Scientist: The target is coenzyme PQQ synthesis protein D (PqqD) from Cytobacillus firmus, possibly one domain of it.
Target sequence: MESLRKETKIQINDDVYISRNDHNQLIILNLNTSMYFGLDSVGAVFWEYIKKHENVNAIINQLIQHFNVGEPIIRKDLENLVTQLKNKELVKIVN
Starting nanobody: QVQLVESGGGLVQPGRSLRLSCAASGYDVSLYYTAWYRQAPGKQRELVASISPLGTTDYADSVKGRFTISRDNGKNTVYLQMNSLKPEDTAVYYCNVGYRGYWGQGTQVTVSS

Predicted starting complex, target first:
Amino acid sequence: MESLRKETKIQINDDVYISRNDHNQLIILNLNTSMYFGLDSVGAVFWEYIKKHENVNAIINQLIQHFNVGEPIIRKDLENLVTQLKNKELVKIVN
Amino acid sequence: QVQLVESGGGLVQPGRSLRLSCAASGYDVSLYYTAWYRQAPGKQRELVASISPLGTTDYADSVKGRFTISRDNGKNTVYLQMNSLKPEDTAVYYCNVGYRGYWGQGTQVTVSS
């Protein structure tokens, strides 16, 4: 539910472990809390861009290019995913 | 080979409903974004509704509350349920998949007394 501004950074927490299976699915685990989140192949693309890029603006631009779709629905997807990841203590939002 | 086939258009009276279908082949709709656009004569094509592979939907203001986009992964098909149709909804409706920018041939919707 949190609105992400273009300058906002999404940082992966320090003690996060990532496991990828043969079907391009990820399990992301917080080693301190044992909370985890599973991502299908689409969610994995979002995770890779979150990991690679400095801020929300860069992440959204890459997702638009990857999925060939307009910003509004990409932004909704990113905001929903980031909210879920934050709730599992896998990422934090830095303004 | 990617193909998109729109169907379900027709001539209806104002206030009635239609359901459009976008049947896809050559790719998996569950992995890509799908959008419905419409184009009336003499006007530019406009975005109507979008659905993400993650299940998120988005709508143009002019159709919010009246139109619903949905996806059936088992049938590899995206739907647009159009309720409370108005003459202003008259257009050719196209589905578009973000995968390589493929478009269907379009289906005509005419809302007229």
None of the binders discussed here has been made or tested; the structures and the effects on binding are all computed predictions. What does the first mutant, p.Tyr99Lys in CDR3, do?

Colleague: It outperforms the starting design in silico and becomes the running best. Numbering here simply counts along each chain. The binder's Tyr99 has no steady contact with the target, while Lys99 lightly meets the target's Phe67 and Asn68. A long, flexible, charged chain may suit this exposed edge better than an aromatic ring, but such slight contacts explain only part of the gain.

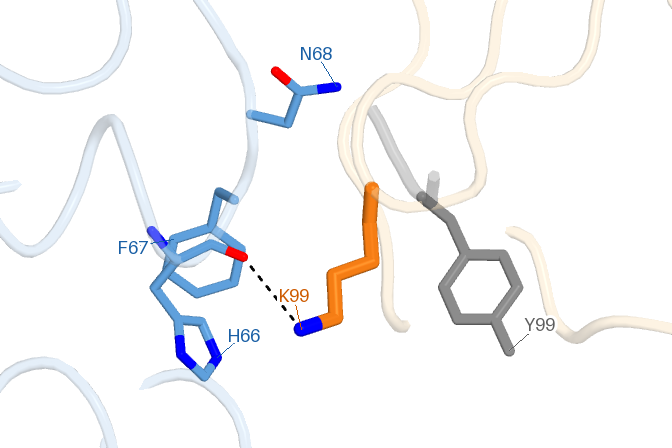
Close-up of p.Tyr99Lys with target residues His66, Phe67 and Asn68; the old side chain is gray, the new one orange and the target's residues blue. Throughout, dashed lines are the polar contacts of just the one model drawn; the discussion ignores those that don't recur across predictions.

Scientist: Next is a pair in CDR1, p.Leu31Val/p.Tyr33Phe. How does it compare?

Colleague: Predicted binding is far weaker, so the running best stays. In that design, the binder's Leu31 grazes the target's Ser41 and Val42. Tyr33 lies against Phe67, Val69, Ile73, Ile74 and Asp77, and also hydrogen-bonds to Asp77. With both substitutions, the model finds no reliable placement. Phenylalanine keeps the ring but lacks the hydroxyl, so losing that hydrogen bond may matter; the pair cannot show which substitution does the harm.

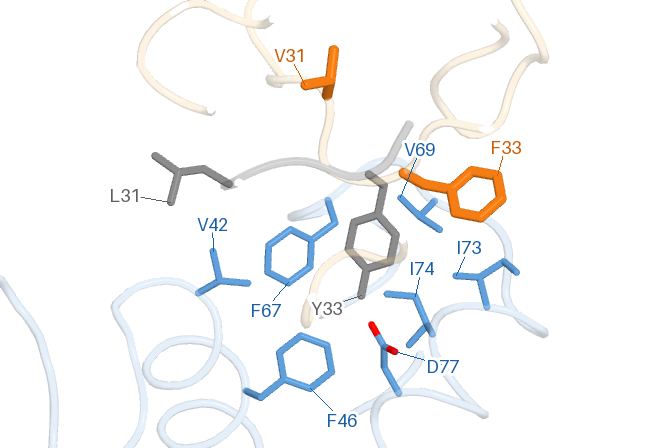
Close-up of p.Leu31Val/p.Tyr33Phe near target residues Phe67, Val69, Ile73 and Asp77.

Scientist: And p.Asp58Ile, in CDR2?

Colleague: It performs about level with the running best in silico, and is not carried forward. Asp58 forms a salt bridge with the target's Lys76; Ile58 gives that up and rests against Ile73. One plausible reading is that greasy contact with Ile73 roughly repays the lost charge pairing.

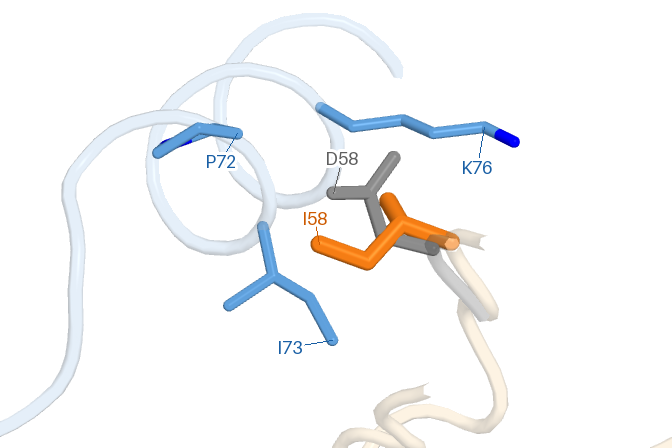
Close-up of p.Asp58Ile with target residues Pro72, Ile73 and Lys76.

Scientist: What about p.Thr57Pro/p.Lys99Tyr, one substitution in CDR2 and one in CDR3?

Colleague: The modelled interface deteriorates badly, and the running best is kept. Thr57 offers a backbone hydrogen bond to the target's Lys76, and Lys99 makes only its light contacts with Phe67 and Asn68. The mutant has no dependable pose. Tyr99 merely restores the starting residue, which was modelled in place there, so Pro57 is the likelier culprit: proline stiffens the backbone just where the hydrogen bond is made.

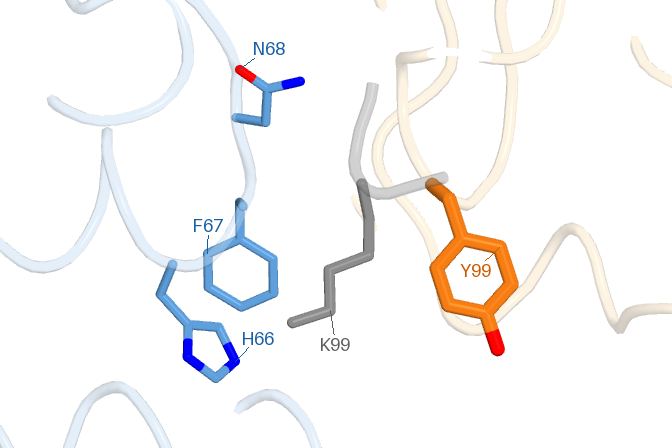
Close-up of p.Lys99Tyr, laid onto the earlier design's pose, with target residues His66, Phe67 and Asn68.

Scientist: Then p.Ile51Leu/p.Thr56Ser, both in CDR2?

Colleague: This mutant is predicted to stabilize the complex relative to the running best, and takes its place. The contacts do not explain why. Leu51 loses the slight touch that Ile51 had on the target's Ile73. Ser56 keeps Thr56's hydrogen bonds to Asp77 and Asn80 but gives up its contact with Lys76. Nor can the pair say which substitution helps.

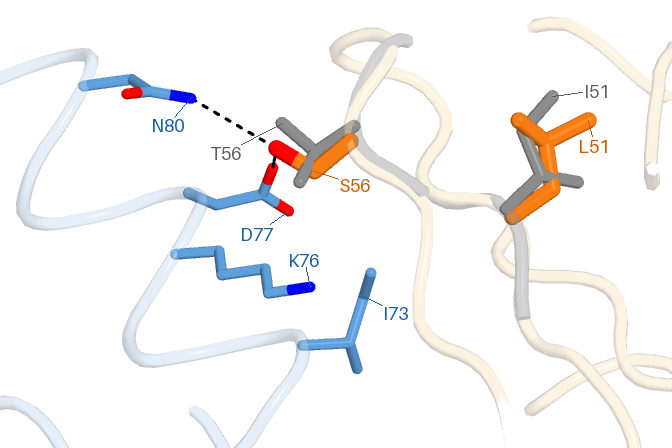
Close-up of p.Ile51Leu/p.Thr56Ser with target residues Ile73, Lys76, Asp77 and Asn80.

Scientist: How does p.Leu31Ser/p.Arg100Gly fare, with one substitution in CDR1 and one in CDR3?

Colleague: There is essentially no predicted change, so the running best remains. Leu31 only skims the target's Ser41 and Val42, and Ser31 still skims Val42. Residue 100 has no steady target contact as either arginine or glycine. With so little at stake in either place, a flat result is unsurprising.

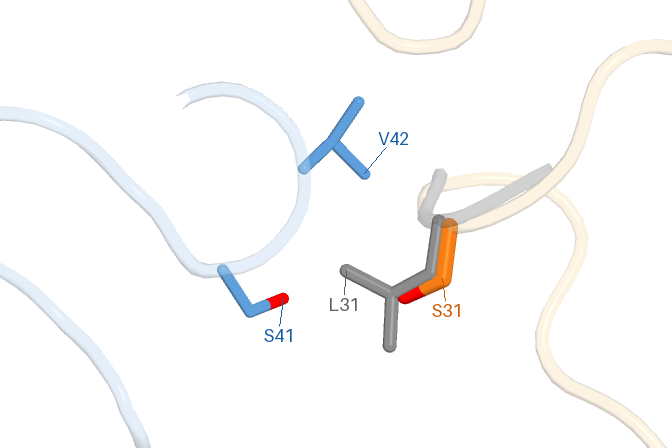
Close-up of p.Leu31Ser with target residues Ser41 and Val42.

Scientist: Now a single substitution in CDR2, p.Leu54Glu.

Colleague: It is predicted to destabilize the complex severely, and is dropped. Leu54 nestles against the target's Val42, Phe46 and Asp77. With Glu54 the model no longer settles on a binding pose. Glutamate would bring a negative charge to a largely greasy patch beside the acidic Asp77, a likely reason for the loss. Here the substitution stands alone, so the result belongs to it.

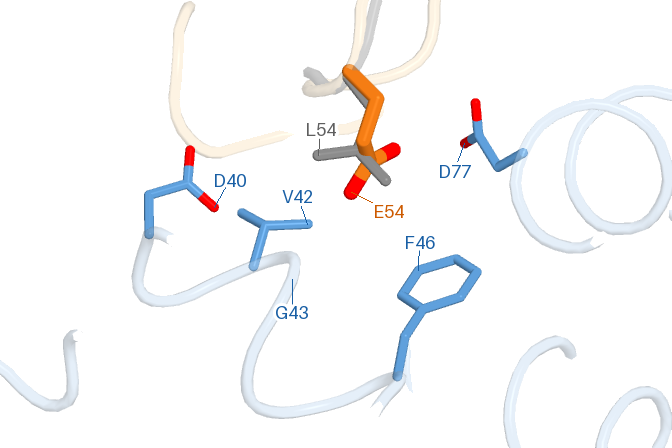
Close-up of p.Leu54Glu, laid onto the earlier design's pose, with target residues Val42, Phe46 and Asp77.

Scientist: What becomes of p.Ser52Asp/p.Gly98Arg, spanning CDR2 and CDR3?

Colleague: It underperforms by a wide margin in silico; the running best holds. Ser52 sits against the target's Ile73 and hydrogen-bonds to Asp77, while Gly98 makes a backbone hydrogen bond to Asn68. Neither survives in a trustworthy pose. Asp52 could repel Asp77, and Arg98 is far bulkier than glycine, but the two effects cannot be separated.

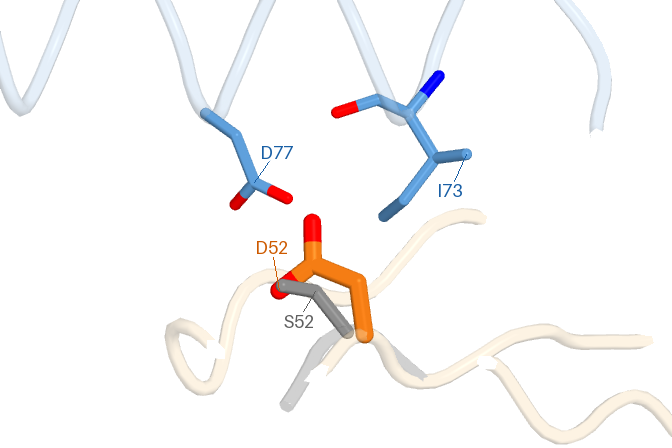
Close-up of p.Ser52Asp, laid onto the earlier design's pose, with target residues Ile73 and Asp77.

Scientist: And p.Pro53Ile/p.Arg100Gln, again across CDR2 and CDR3?

Colleague: Predicted binding is weaker, though the complex is still modelled; the running best stays. Pro53 rests on the target's Val42. Ile53 instead reaches Phe46, Phe67 and Ile73 and adds a backbone hydrogen bond to Asp77, while residue 100 still lacks steady contact. The binder shifts, however: Tyr32 gains Phe67 and Leu54 gains Leu81 and a backbone hydrogen bond to Asp77, but Tyr33 loses Phe67, Ile74 and its hydrogen bond to Asp77. The new contacts may not repay what Tyr33 gives up.

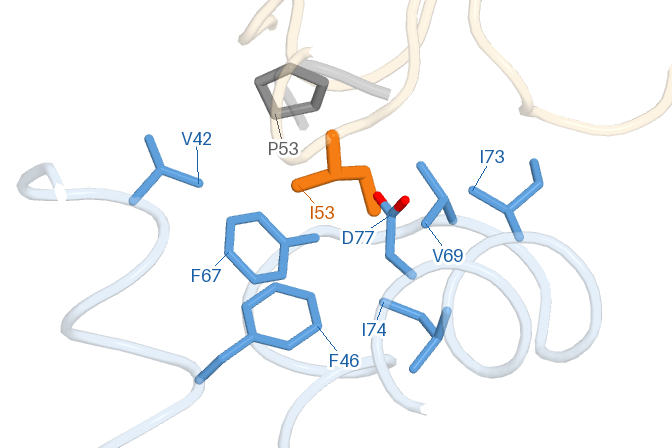
Close-up of p.Pro53Ile with target residues Val42, Phe46, Phe67, Ile73 and Asp77.

Scientist: What does p.Leu31Ser do by itself?

Colleague: It matches the running best in silico and is not adopted. As in the earlier pair, Ser31 keeps only a faint touch on the target's Val42 and loses the one on Ser41. Leucine's contact there is slight to begin with, which probably makes its loss cheap.

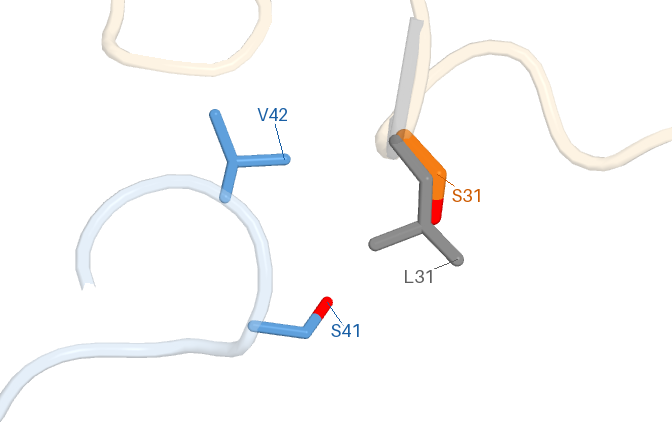
Close-up of p.Leu31Ser alone, with target residues Ser41 and Val42.

Scientist: Back in CDR1, how about p.Leu31Met/p.Tyr33Trp?

Colleague: The modelled interface collapses, a large loss, and the running best is unchanged. Tyr33's broad contact with the target's Phe67, Val69, Ile73, Ile74 and Asp77, hydrogen bond included, has no credible replacement. Tryptophan is aromatic but larger than tyrosine and lacks its hydroxyl, so it may neither fit nor replace the hydrogen bond. Met31 is untested alone, so its share is unknown.

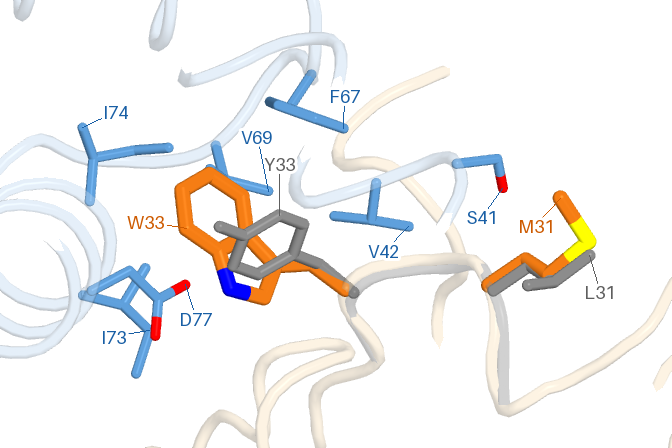
Close-up of p.Leu31Met/p.Tyr33Trp, laid onto the earlier design's pose, with target residues Val42, Phe67, Ile73 and Asp77.

Scientist: Next, p.Ser50Arg/p.Asp58Ile, both in CDR2.

Colleague: This one outperforms the running best in silico and replaces it. Ser50 touches the target's Ile73; Arg50 touches both Ile73 and Val69, perhaps because its chain is longer. Ile58 keeps Asp58's contact with Ile73 but loses the salt bridge with Lys76, while the unchanged Ser56 now meets Lys76. Since p.Asp58Ile alone was neutral in an earlier background, Arg50 may bring much of the gain, but that is not isolated.

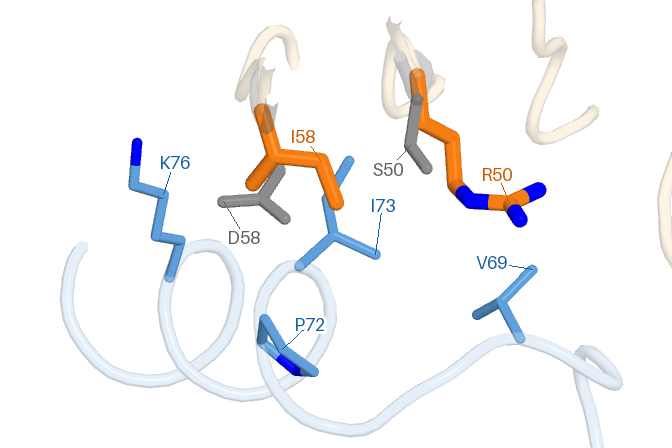
Close-up of p.Ser50Arg/p.Asp58Ile with target residues Val69, Pro72, Ile73 and Lys76.

Scientist: Then p.Leu54Asp/p.Ser56Gly, also in CDR2?

Colleague: Predicted binding is much weaker, and the running best stands. Leu54's contacts with the target's Val42, Phe46 and Asp77, and Ser56's with Lys76 and Asp77, have no reliable counterpart in the mutant. Like Glu54, Asp54 would place a negative charge near Asp77, which probably hurts. Gly56 also removes a hydrogen-bonding side chain, so the blame may be shared.

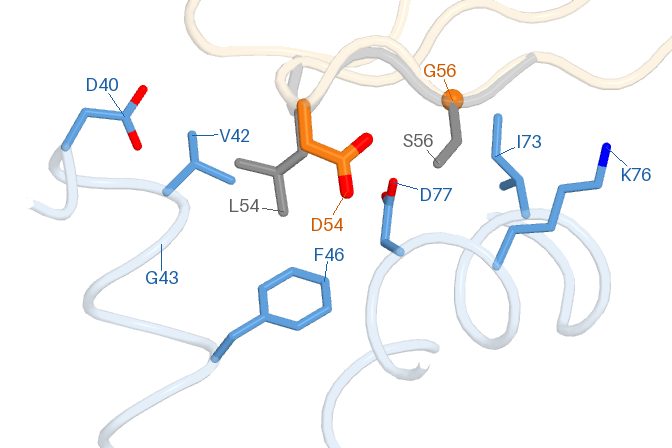
Close-up of p.Leu54Asp/p.Ser56Gly, laid onto the earlier design's pose, with target residues Val42, Phe46, Lys76 and Asp77.

Scientist: What about p.Tyr33Gln/p.Arg50Thr, in CDR1 and CDR2?

Colleague: It is predicted to destabilize the complex strongly, so it is set aside. No firm pose retains Tyr33's contacts or Arg50's with the target's Val69 and Ile73. Glutamine is polar but has no aromatic ring to cover the greasy surface around Phe67 and Ile73, a probable weakness. Thr50 may contribute, although the small, polar Ser50 was workable earlier.

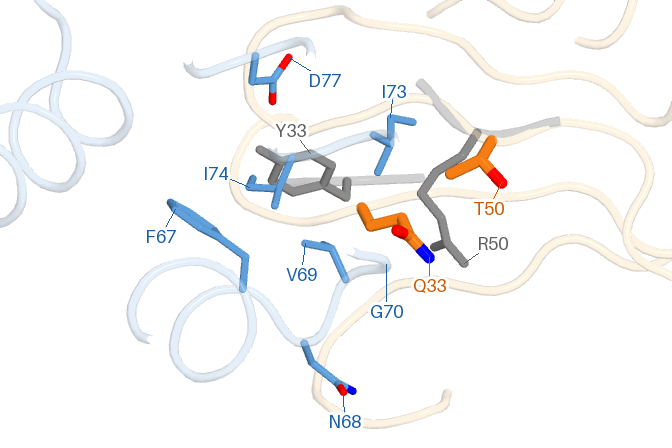
Close-up of p.Tyr33Gln/p.Arg50Thr with target residues Phe67, Val69, Ile73 and Asp77.

Scientist: And p.Val29Ile/p.Thr34Met, both in CDR1?

Colleague: Nothing much moves: the prediction is on a par with the running best, which is retained. Neither position has steady target contact before or after, so these modest changes in side chain probably leave the interface alone.

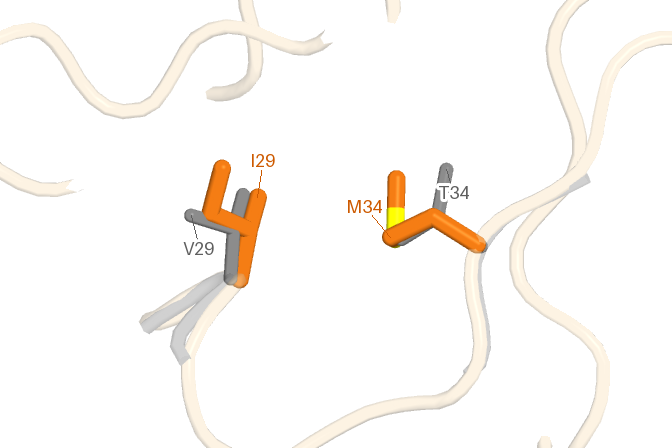
Close-up of p.Val29Ile/p.Thr34Met; no target residue is close enough to be drawn.

Scientist: How does p.Tyr33Phe/p.Ser56Met compare?

Colleague: It falls far behind in silico, leaving the running best in place. Both Tyr33 and Ser56 hydrogen-bond to the target's Asp77, and neither Phe33 nor Met56 has a side chain suited to doing so. That shared loss may be why no convincing pose emerges, but the substitutions are not separated.

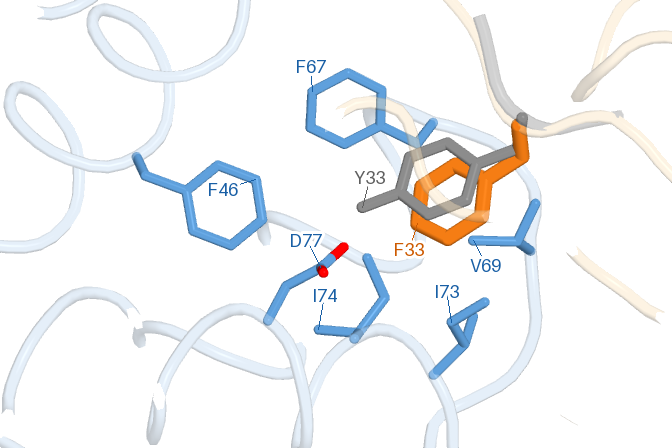
Close-up of p.Tyr33Phe, laid onto the earlier design's pose, with target residues Phe67, Ile73, Ile74 and Asp77.

Scientist: And p.Tyr33Phe/p.Leu54Phe?

Colleague: The modelled interface deteriorates drastically, and the running best is not displaced. Phe33 again lacks the hydroxyl. Phe54 stays greasy but is bulkier than leucine, so it may not fit between the target's Val42 and Phe46. With no reliable pose, the two causes remain tangled.

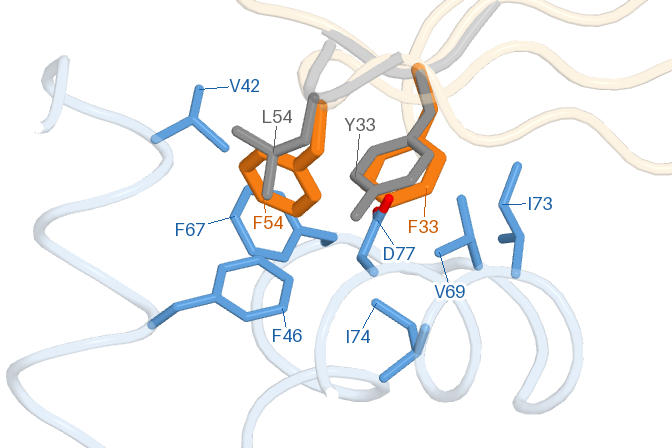
Close-up of p.Tyr33Phe/p.Leu54Phe, laid onto the earlier design's pose, with target residues Val42, Phe46, Phe67 and Asp77.

Scientist: Which design is best overall, then?

Colleague: The one carrying p.Ser50Arg/p.Ile51Leu/p.Thr56Ser/p.Asp58Ile/p.Tyr99Lys. Its predicted binding is far stronger than the starting design's, with a confidently modelled interface.
Final sequence: QVQLVESGGGLVQPGRSLRLSCAASGYDVSLYYTAWYRQAPGKQRELVARLSPLGSTIYADSVKGRFTISRDNGKNTVYLQMNSLKPEDTAVYYCNVGKRGYWGQGTQVTVSS

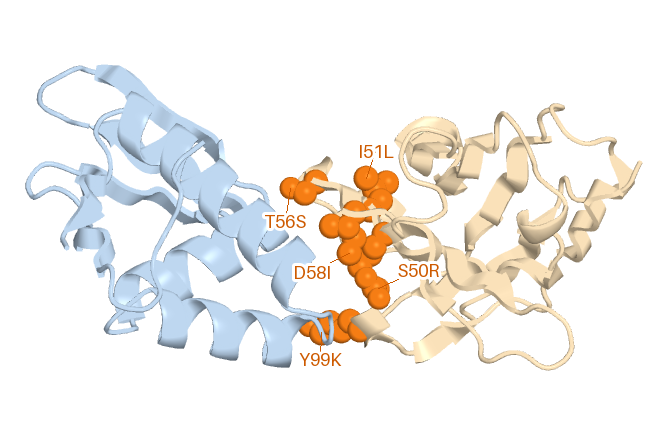
The whole final complex, with the target pale blue, the binder pale orange and the side chains that differ from the start shown as orange spheres.

Scientist: So what does this target want from a binder?

Colleague: The predictions favor tyrosine at 33, whose ring covers the target's Phe67, Val69, Ile73 and Ile74 while it hydrogen-bonds to Asp77. Phenylalanine, tryptophan and glutamine all fail there, though always alongside a second substitution. They also favor leucine at 54, against Val42 and Phe46. Glutamate fails there alone; aspartate and phenylalanine fail in pairs.

Around Asp77 and Lys76, small polar side chains look best: serine at 52, and serine or threonine at 56. Avoid adding negative charge near Asp77. Keep the backbone hydrogen bonds from Thr57 to Lys76 and from Gly98 to Asn68; proline at 57 and arginine at 98 look risky, though each was tried only in a pair.

Beside Ile73, isoleucine at 58 is acceptable, and arginine at 50 looks promising in its company. Proline at 53 seems safer than isoleucine, again judged from a pair. Lysine is favored over tyrosine at 99. Position 31 tolerates serine, and changes at 29, 34 and 100 appear to matter little, so they offer little to gain.